Student: Which surface does the binder cover on this target, a DUF4440 domain-containing protein from Sphingomonadales?

The target sequence is: MITALALLIAQSAAPAPAAIPPIETARETIAAQDSALFWAAFEGCDGDKVRRYLTDDFRMIHDVGGLVVESGDEFAQQIAQSCTDREEGGPQEGYLNRRLLVPGTRQVTPLGDWGVLERGGHTFHERRMRPAGTYDANDPGGPTWVQVGGARYIHVWRWMSEEGRFRLAESISVDHGAAPPYPPSLPEEGG

The starting minibinder, of 65 residues, is: MSEEIREILKKFRKGPPEDERITALVVFLREAGASEELVEKIKKKMEKGYKKDPNFFEKLLEELE

Modelled complex:
């Protein structure tokens, strides 16, 4: 009958699942995706960009607060609200923060054929306005970045075979205060 | 150059150019449709020159007019 043939045709149109890339490729991809996601979640402040990197069932667990995010939509909406709060006239007008990787700490290891585990240390920074004269009488003051926290993190990136990409499924922060002070990643001697 | 790329560059100038921030910039430029020529130009200018020029992003925006 025509109905059975239509079902067969629809099944044959389904996209083929993509194989998880080799671990060396996955490490490069995760480094890029982690950097992009956390720039967007912090200083870039863009909930739509954040959403792109999350599974629908994304969870965020904080050792202090417990299960603090229960979905990708919820996290992206929290970021979008934070961005709105920073706008002119908002309750956090002008707030700017950064999350940075502690250099050399990222490790990425396979999780079977379904994902990868990323671990590392990261630090959190806020831009603050230093008053003139803080360091000496000639200090003009101005914007400065202050490290306000740090933690170790565990990220589970799920391979989305139908999409051919990784999405973050679990973000776990532990050992708050354990990350070392953020060292500069760029040369300081000439500058 | 697209308005999206211009807005990305303006947001990115708000802080120093750590390697992971340059990596994030490249990801978003590519997502916005920036050519690989543009991406490579930006990466080359940031590797050593950004630290020496506080007006780097303003000059880059002028070059892209």
């Amino acid at each position: 009958m025509i109905t059975a043939l239509a079902l067969l045709i629809a099944q044959s149109a389904a996209p083929a699942p993509a194989a998880i890339p080799p671990i060396e490729t996955a490490r490069e991809t995760i480094a890029a995706q982690d950097s992009a996601l956390f720039w967007a979640a912090f200083e870039g402040c863009d909930g739509d960009k954040v959403r792109r990197y999350l599974t629908d069932d994304f969870r965020m667990i904080h050792d202090v607060g417990g299960l603090v995010v229960e979905s990708g939509d919820e996290f992206a909406q929290q970021i979008a609200q934070s961005c709105t709060d920073r706008e002119e006239g908002g309750p956090q007008e002008g707030y700017l923060n950064r999350r940075l990787l502690v250099p050399g700490t990222r490790q990425v290891t396979p999780l079977g054929d379904w994902g990868v585990l990323e671990r590392g240390g990261h630090t959190f920074h806020e831009r603050r306005m230093r008053p003139a004269g803080t360091y000496d009488a000639n200090d003009p003051g101005g914007p400065t970045w202050v490290q306000v926290g740090g933690a170790r993190y565990i990220h589970v990136w799920r391979w989305m075979s139908e999409e051919g990409r990784f999405r973050l499924a679990e973000s776990i922060s532990v050992d708050h205060g354990a990350a070392p002070p953020y060292p500069p990643s760029l040369p300081e001697e000439g500058g | 150059m697209s308005e999206e790329i211009r807005e990305i560059l303006k947001k990115f100038r708000k802080g120093p150019p750590e390697d992971e921030r340059i990596t994030a910039l490249v990801v978003f430029l590519r997502e916005a449709g920036a050519s690989e020529e543009l991406v490579e130009k930006i990466k080359k200018k940031m590797e050593k020159g950004y630290k020496k020029d506080p007006n780097f992003f303003e000059k880059l925006l002028e070059e892209l007019e």

Tutor: It covers a helical patch formed by the target's Ala32, Ser35, Ala36 and Trp39, bordered by charged residues, and a strand running from Arg98 to Leu101. The binder's second helix supplies most contacts, helped by its first helix and the loop between them. Every structure and outcome here is a computed prediction, with nothing measured in a laboratory.

Student: In the first trial, does changing the binder's arginine 21 to glutamine make binding worse?

Tutor: No, predicted binding is better. Arg21, on the second helix, forms a salt bridge with the target's Glu43 but sits near the target's positive Arg98. Neutral glutamine hydrogen-bonds to Glu43 and rests against Arg98, which probably relieves repulsion. The binder's Lys11 also gains a salt bridge to the target's Asp46. This variant becomes the current lead.

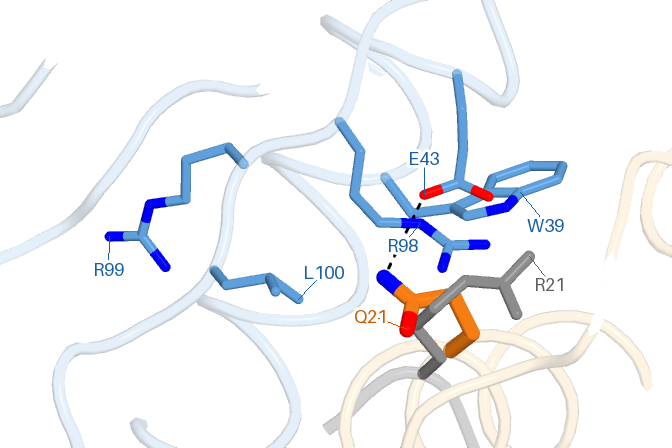
Arginine 21 to glutamine, with the old side chain gray, the new one orange and target residues, including Glu43 and Arg98, blue. The close-ups each come from a single predicted structure, whose polar contacts are dashed; the text goes by what most predictions agree on, which may be fewer bonds.

Student: What verdict would you give phenylalanine 28 to histidine?

Tutor: Favourable; modelled binding goes up. Histidine keeps this second-helix position in contact with the target's Ala36, Trp39, Lys49 and Tyr53, and adds a hydrogen bond to the Ala36 backbone. A flat ring with a polar edge may suit this partly polar site. The substitution joins Gln21 in the current lead.

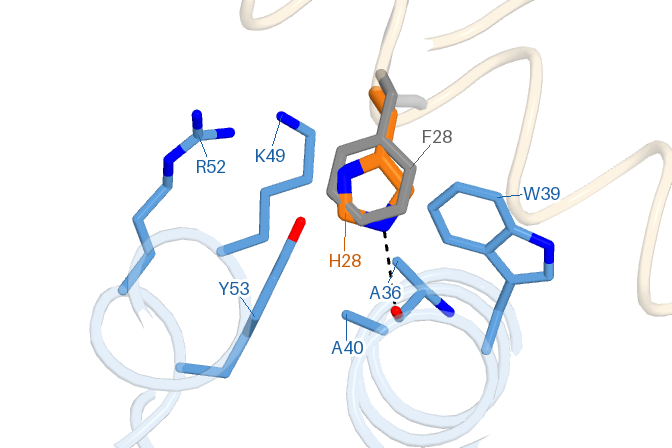
Phenylalanine 28 to histidine, among the target's Ala36, Trp39, Lys49 and Tyr53.

Student: How do glutamate 4 to lysine, phenylalanine 12 to histidine and glutamate 31 to lysine together affect the thermodynamic favourability of binding?

Tutor: It is predicted to fall sharply, with no reliable bound arrangement. In the current lead, Glu4 pairs with the target's Lys49 and Arg52, Glu31 also pairs with Arg52, and Phe12 lies against the target's Trp39. Reversing those charges plausibly creates repulsion, but no single substitution can be blamed.

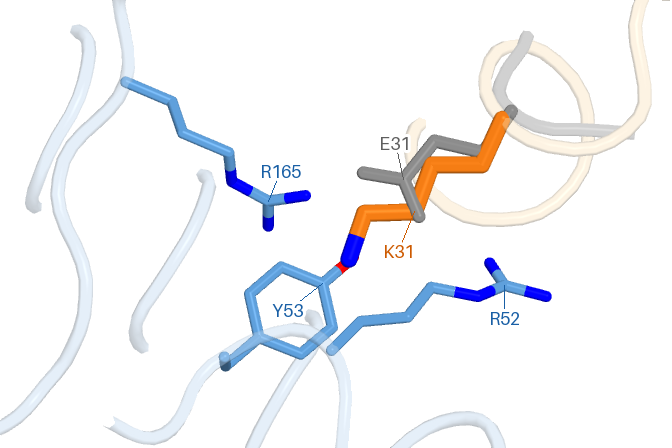
Glutamate 31 to lysine, overlaid on the earlier design's pose beside the target's Arg52 and Tyr53.

Student: Is glutamate 4 to aspartate harmful or helpful?

Tutor: Neither, apparently; computed binding is about the same. The shorter acid on the first helix loses its salt bridges to the target's Lys49 and Arg52, suggesting that they contribute little. The current lead keeps Glu4.

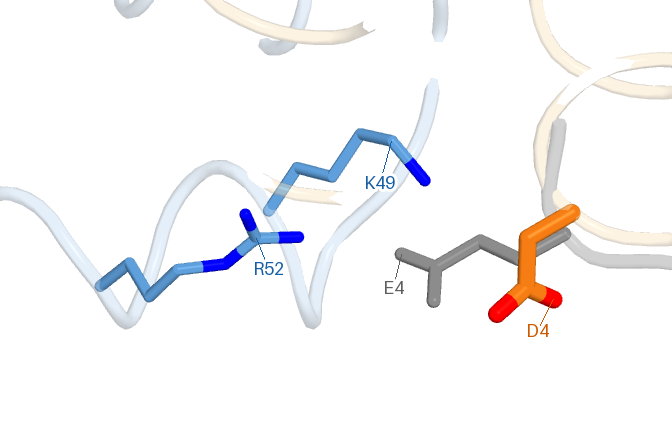
Glutamate 4 to aspartate, with the target's Lys49 and Arg52.

Student: Does the alanine 24 to asparagine variant bind worse than the current lead?

Tutor: Yes, far worse in the prediction, which cannot place the binder with confidence. Ala24 sits midway along the second helix against the target's Trp39, where a larger, polar side chain probably fits poorly.

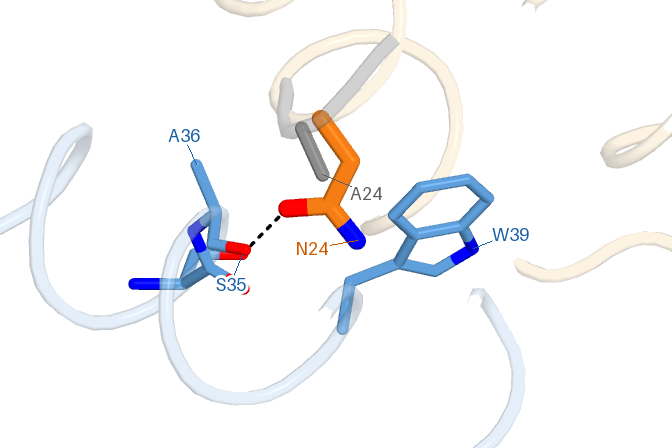
Alanine 24 to asparagine, facing the target's Ser35, Ala36 and Trp39.

Student: What is the verdict on histidine 28 to leucine?

Tutor: Unfavourable; predicted binding goes down. Leucine still touches the target's Trp39 and Lys49, but loses the hydrogen bond and the contacts with its Ala36 and Tyr53. Being hydrophobic seems insufficient to replace the ring.

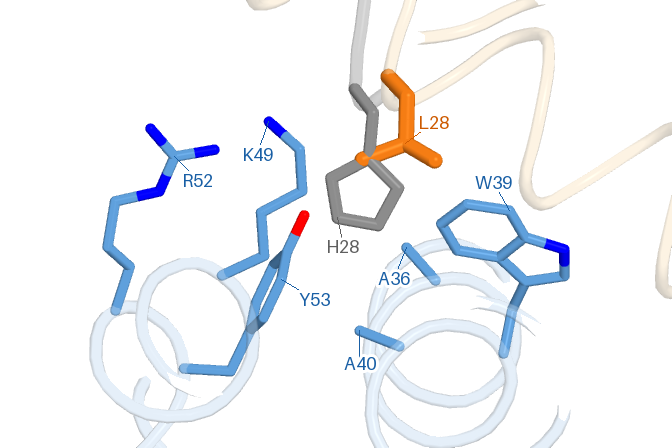
Histidine 28 to leucine, with the target's Ala36, Trp39, Lys49 and Tyr53.

Student: How does histidine 28 to serine affect the favourability of binding?

Tutor: It goes down in the model. Serine hydrogen-bonds to the target's Lys49 but gives up the ring's packing, and several first-helix contacts disappear. It is probably too small for the site, so His28 stays.

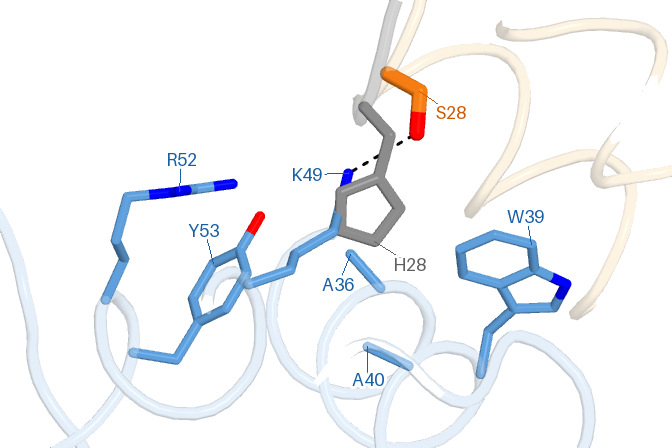
Histidine 28 to serine, near the target's Trp39, Lys49 and Tyr53.

Student: Does glutamate 18 to glutamine help or harm?

Tutor: Apparently neither, as predicted binding is comparable. Both versions of this loop residue lie against the target's Leu100, so the charge seems dispensable in this design. The substitution is not carried forward.

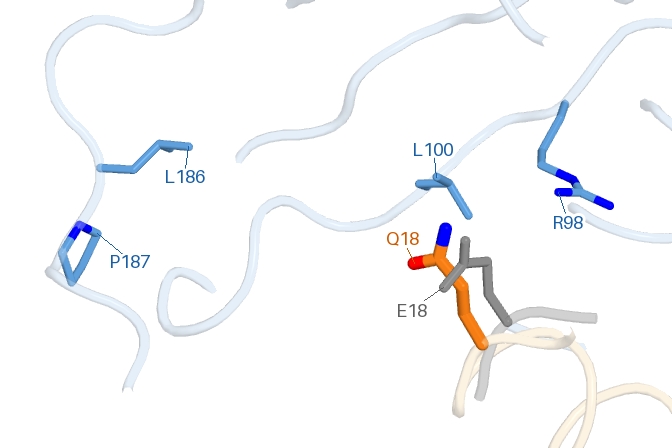
Glutamate 18 to glutamine, beside the target's Arg98 and Leu100.

Student: Is binding worse with glutamate 20 to asparagine?

Tutor: Yes, it is expected to be worse. Glu20, early in the second helix, reaches the target's strand, forming a salt bridge with Arg99, packing against Leu100 and Leu101, and hydrogen-bonding to the Leu101 backbone. Asparagine only grazes these residues, probably because it is shorter.

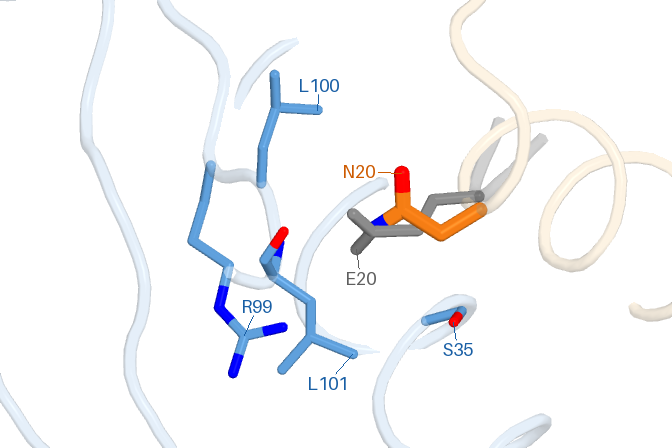
Glutamate 20 to asparagine, alongside the target's Arg99, Leu100 and Leu101.

Student: How would you judge a trial combining glutamate 4 to aspartate, glutamate 20 to phenylalanine and glutamine 21 to histidine?

Tutor: Very unfavourable; computed binding drops greatly. Phe20 lies against the target's Ser35, Trp39 and Leu100, losing the salt bridge and backbone hydrogen bond. His21 hydrogen-bonds to the target's Glu43 and Arg98, while Asp4 makes no lasting contact. Asp4 alone changes little, so suspicion falls on the other two, whose effects cannot be separated.

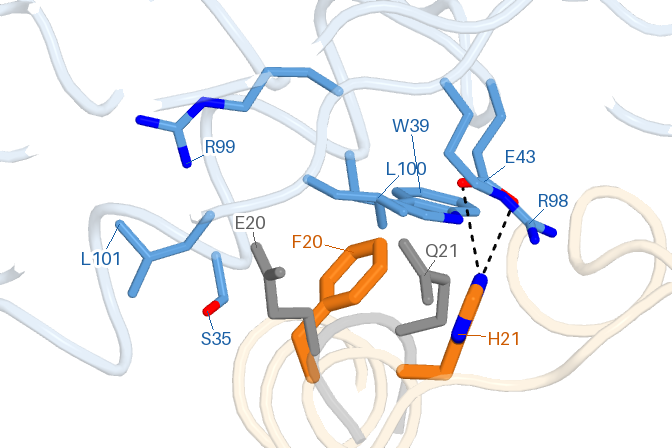
Glutamate 20 to phenylalanine and glutamine 21 to histidine, with the target's Trp39, Glu43, Arg98 and Leu100.

Student: What happens to the favourability of binding with glycine 15 to proline, glutamate 20 to glutamine and histidine 28 to phenylalanine?

Tutor: It is predicted to go up. Gly15 has no stable contact, whereas Pro15 meets the target's Leu96 and Trp145 and may stiffen the loop. Gln20 keeps glutamate's packing and backbone hydrogen bond, losing the salt bridge to the target's Arg99 but also a like-charge encounter with its Asp34. Phe28 retains the ring contacts without histidine's hydrogen bond. The binder's Pro16 and Glu18 also engage the target's Arg98. No substitution can take sole credit, and all three enter the current lead.

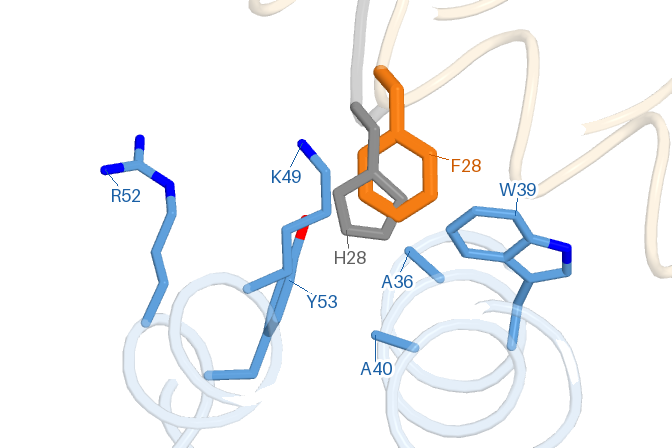
Histidine 28 to phenylalanine, among the target's Ala36, Trp39, Lys49 and Tyr53.

Student: Is alanine 24 to glycine harmful or helpful?

Tutor: Very harmful to predicted binding, apparently, leaving the binder's placement uncertain. Ala24 now nestles against the target's Ser35, Ala36 and Trp39. Glycine removes the methyl group, which probably leaves a gap and may loosen the helix.

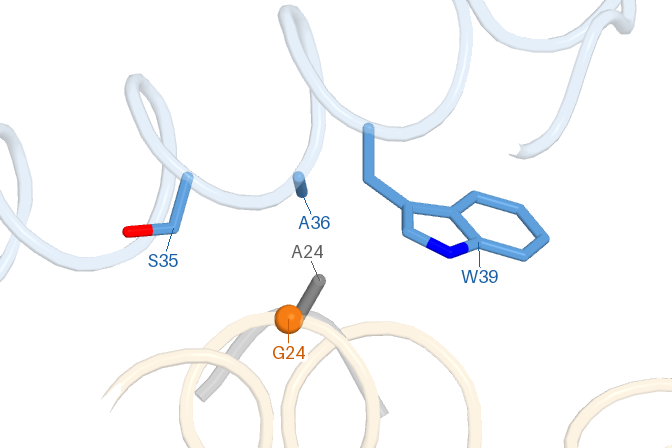
Alanine 24 to glycine, overlaid on the earlier design's pose by the target's Ser35, Ala36 and Trp39.

Student: Is a variant with glutamate 18 to aspartate, alanine 24 to glycine and glutamate 62 to lysine worse than the current lead?

Tutor: Yes, modelled binding is far worse, and no convincing complex emerges. In the current lead, Glu18 pairs with the target's Arg98, while Glu62, on the binder's fourth helix, has no persistent contact. Gly24 alone causes a large loss, so this says little about its companions.

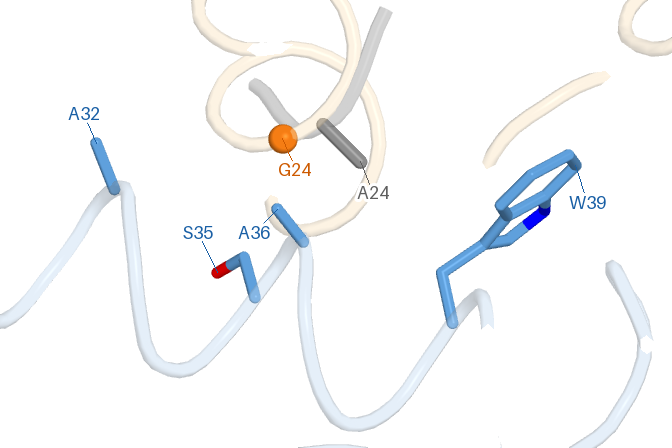
Alanine 24 to glycine, opposite the target's Ala32, Ser35, Ala36 and Trp39.

Student: What verdict does proline 17 to glutamate receive?

Tutor: Strongly unfavourable; expected binding falls steeply, without a trustworthy pose. Pro17 only brushes the target's Arg98, so contacts do not explain the loss. Its rigid ring may hold the binder's loop in shape.

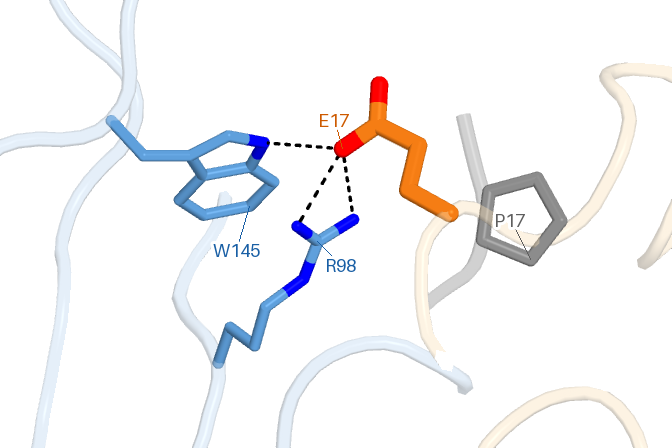
Proline 17 to glutamate, with the target's Arg98 and Trp145.

Student: How does binding favourability respond to arginine 13 to glutamate, alanine 24 to glycine and valine 26 to methionine?

Tutor: It plunges in the prediction, and the bound geometry is unresolved. Neither Arg13 in the binder's loop nor Val26 on its second helix consistently touches the target. Losing the Ala24 methyl group could again suffice.

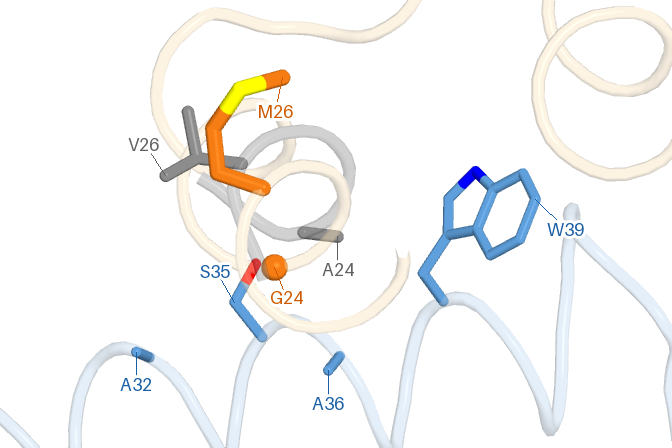
Alanine 24 to glycine and valine 26 to methionine, with the target's Ala32, Ser35, Ala36 and Trp39.

Student: Do lysine 11 to glutamate, alanine 24 to valine and glutamate 31 to aspartate together help or harm?

Tutor: They apparently do great harm to computed binding, with no dependable pose. Lys11 normally pairs with the target's Asp46, which glutamate could repel. Valine may crowd alanine's snug site, and aspartate may fall short of the target's Arg52 and Tyr53, which Glu31 reaches. The trial cannot distinguish these possibilities.

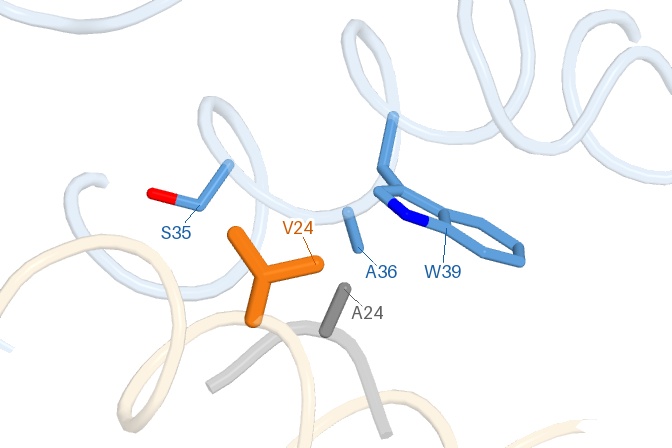
Alanine 24 to valine, facing the target's Ser35, Ala36 and Trp39.

Student: Does changing the binder's valine 39 to alanine make binding worse?

Tutor: Yes, it is predicted to be far worse, with the docking left in doubt. This third-helix valine has no regular target contact, so the interface offers no explanation. It may support the binder's own fold.

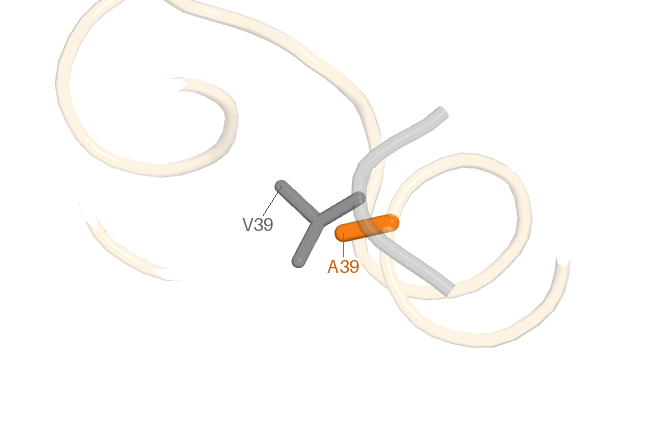
Valine 39 to alanine, overlaid on the earlier design's pose, with no target residue near enough to draw.

Student: What is your verdict on threonine 23 to glutamine?

Tutor: Very unfavourable; modelled binding drops sharply, and the binder has no assured position. Thr23, on the second helix, sits against the target's Ala32 and Ser35. The longer glutamine may not fit where the helices approach so closely.

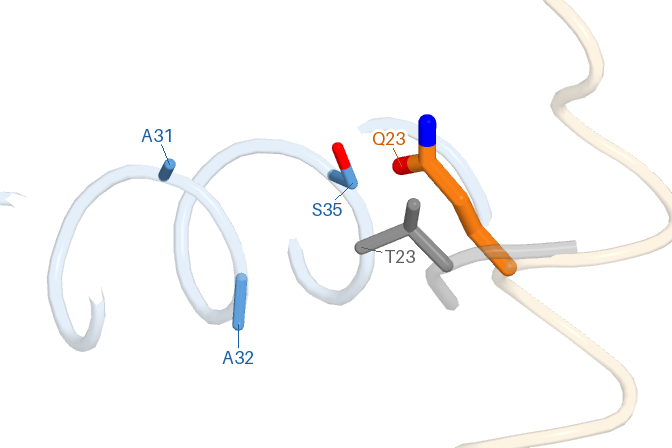
Threonine 23 to glutamine, overlaid on the earlier design's pose near the target's Ala31, Ala32 and Ser35.

Student: Which design is best overall?

Tutor: The one from the eleventh trial, predicted to bind far better than the start, with a confidently modelled interface. It carries Pro15, Gln20 and Gln21, while position 28 is back to phenylalanine.

Its sequence is: MSEEIREILKKFRKPPPEDQQITALVVFLREAGASEELVEKIKKKMEKGYKKDPNFFEKLLEELE

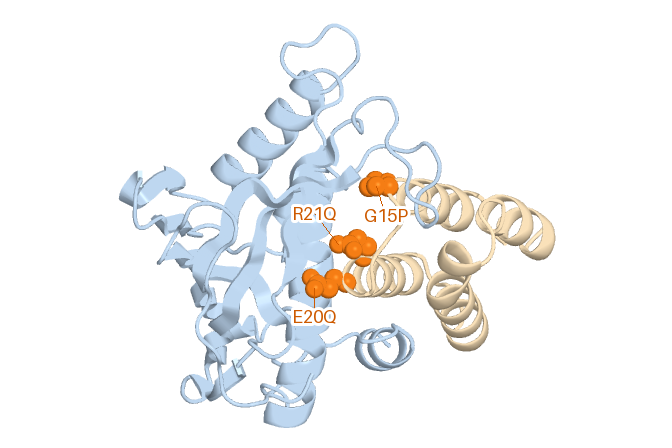
The whole final complex, with the target pale blue, the binder pale orange and side chains that differ from the start as orange spheres.

Student: What does this target want from a binder?

Tutor: The predictions favour compact residues against the target's helical patch: the binder's Thr23 and especially Ala24, alongside the untested Val27. At binder position 28 they favour a ring, histidine or phenylalanine, over leucine or serine. Position 21 suits neutral glutamine between the target's Glu43 and Arg98, and position 20 suits glutamine or glutamate, long enough to reach the target's Leu101 backbone.

Around these, the best design places Lys11 and Phe12 against the target's Trp39, and Pro15 against its Leu96 and Trp145. Lys11 and Glu31 complement the target's Asp46 and Arg52, though they are only varied in combinations. The predictions argue against reversing those charges, resizing Ala24, lengthening Thr23 or shortening residue 20. They also favour keeping the binder's Pro17 and Val39, which seem to matter despite little or no contact with the target.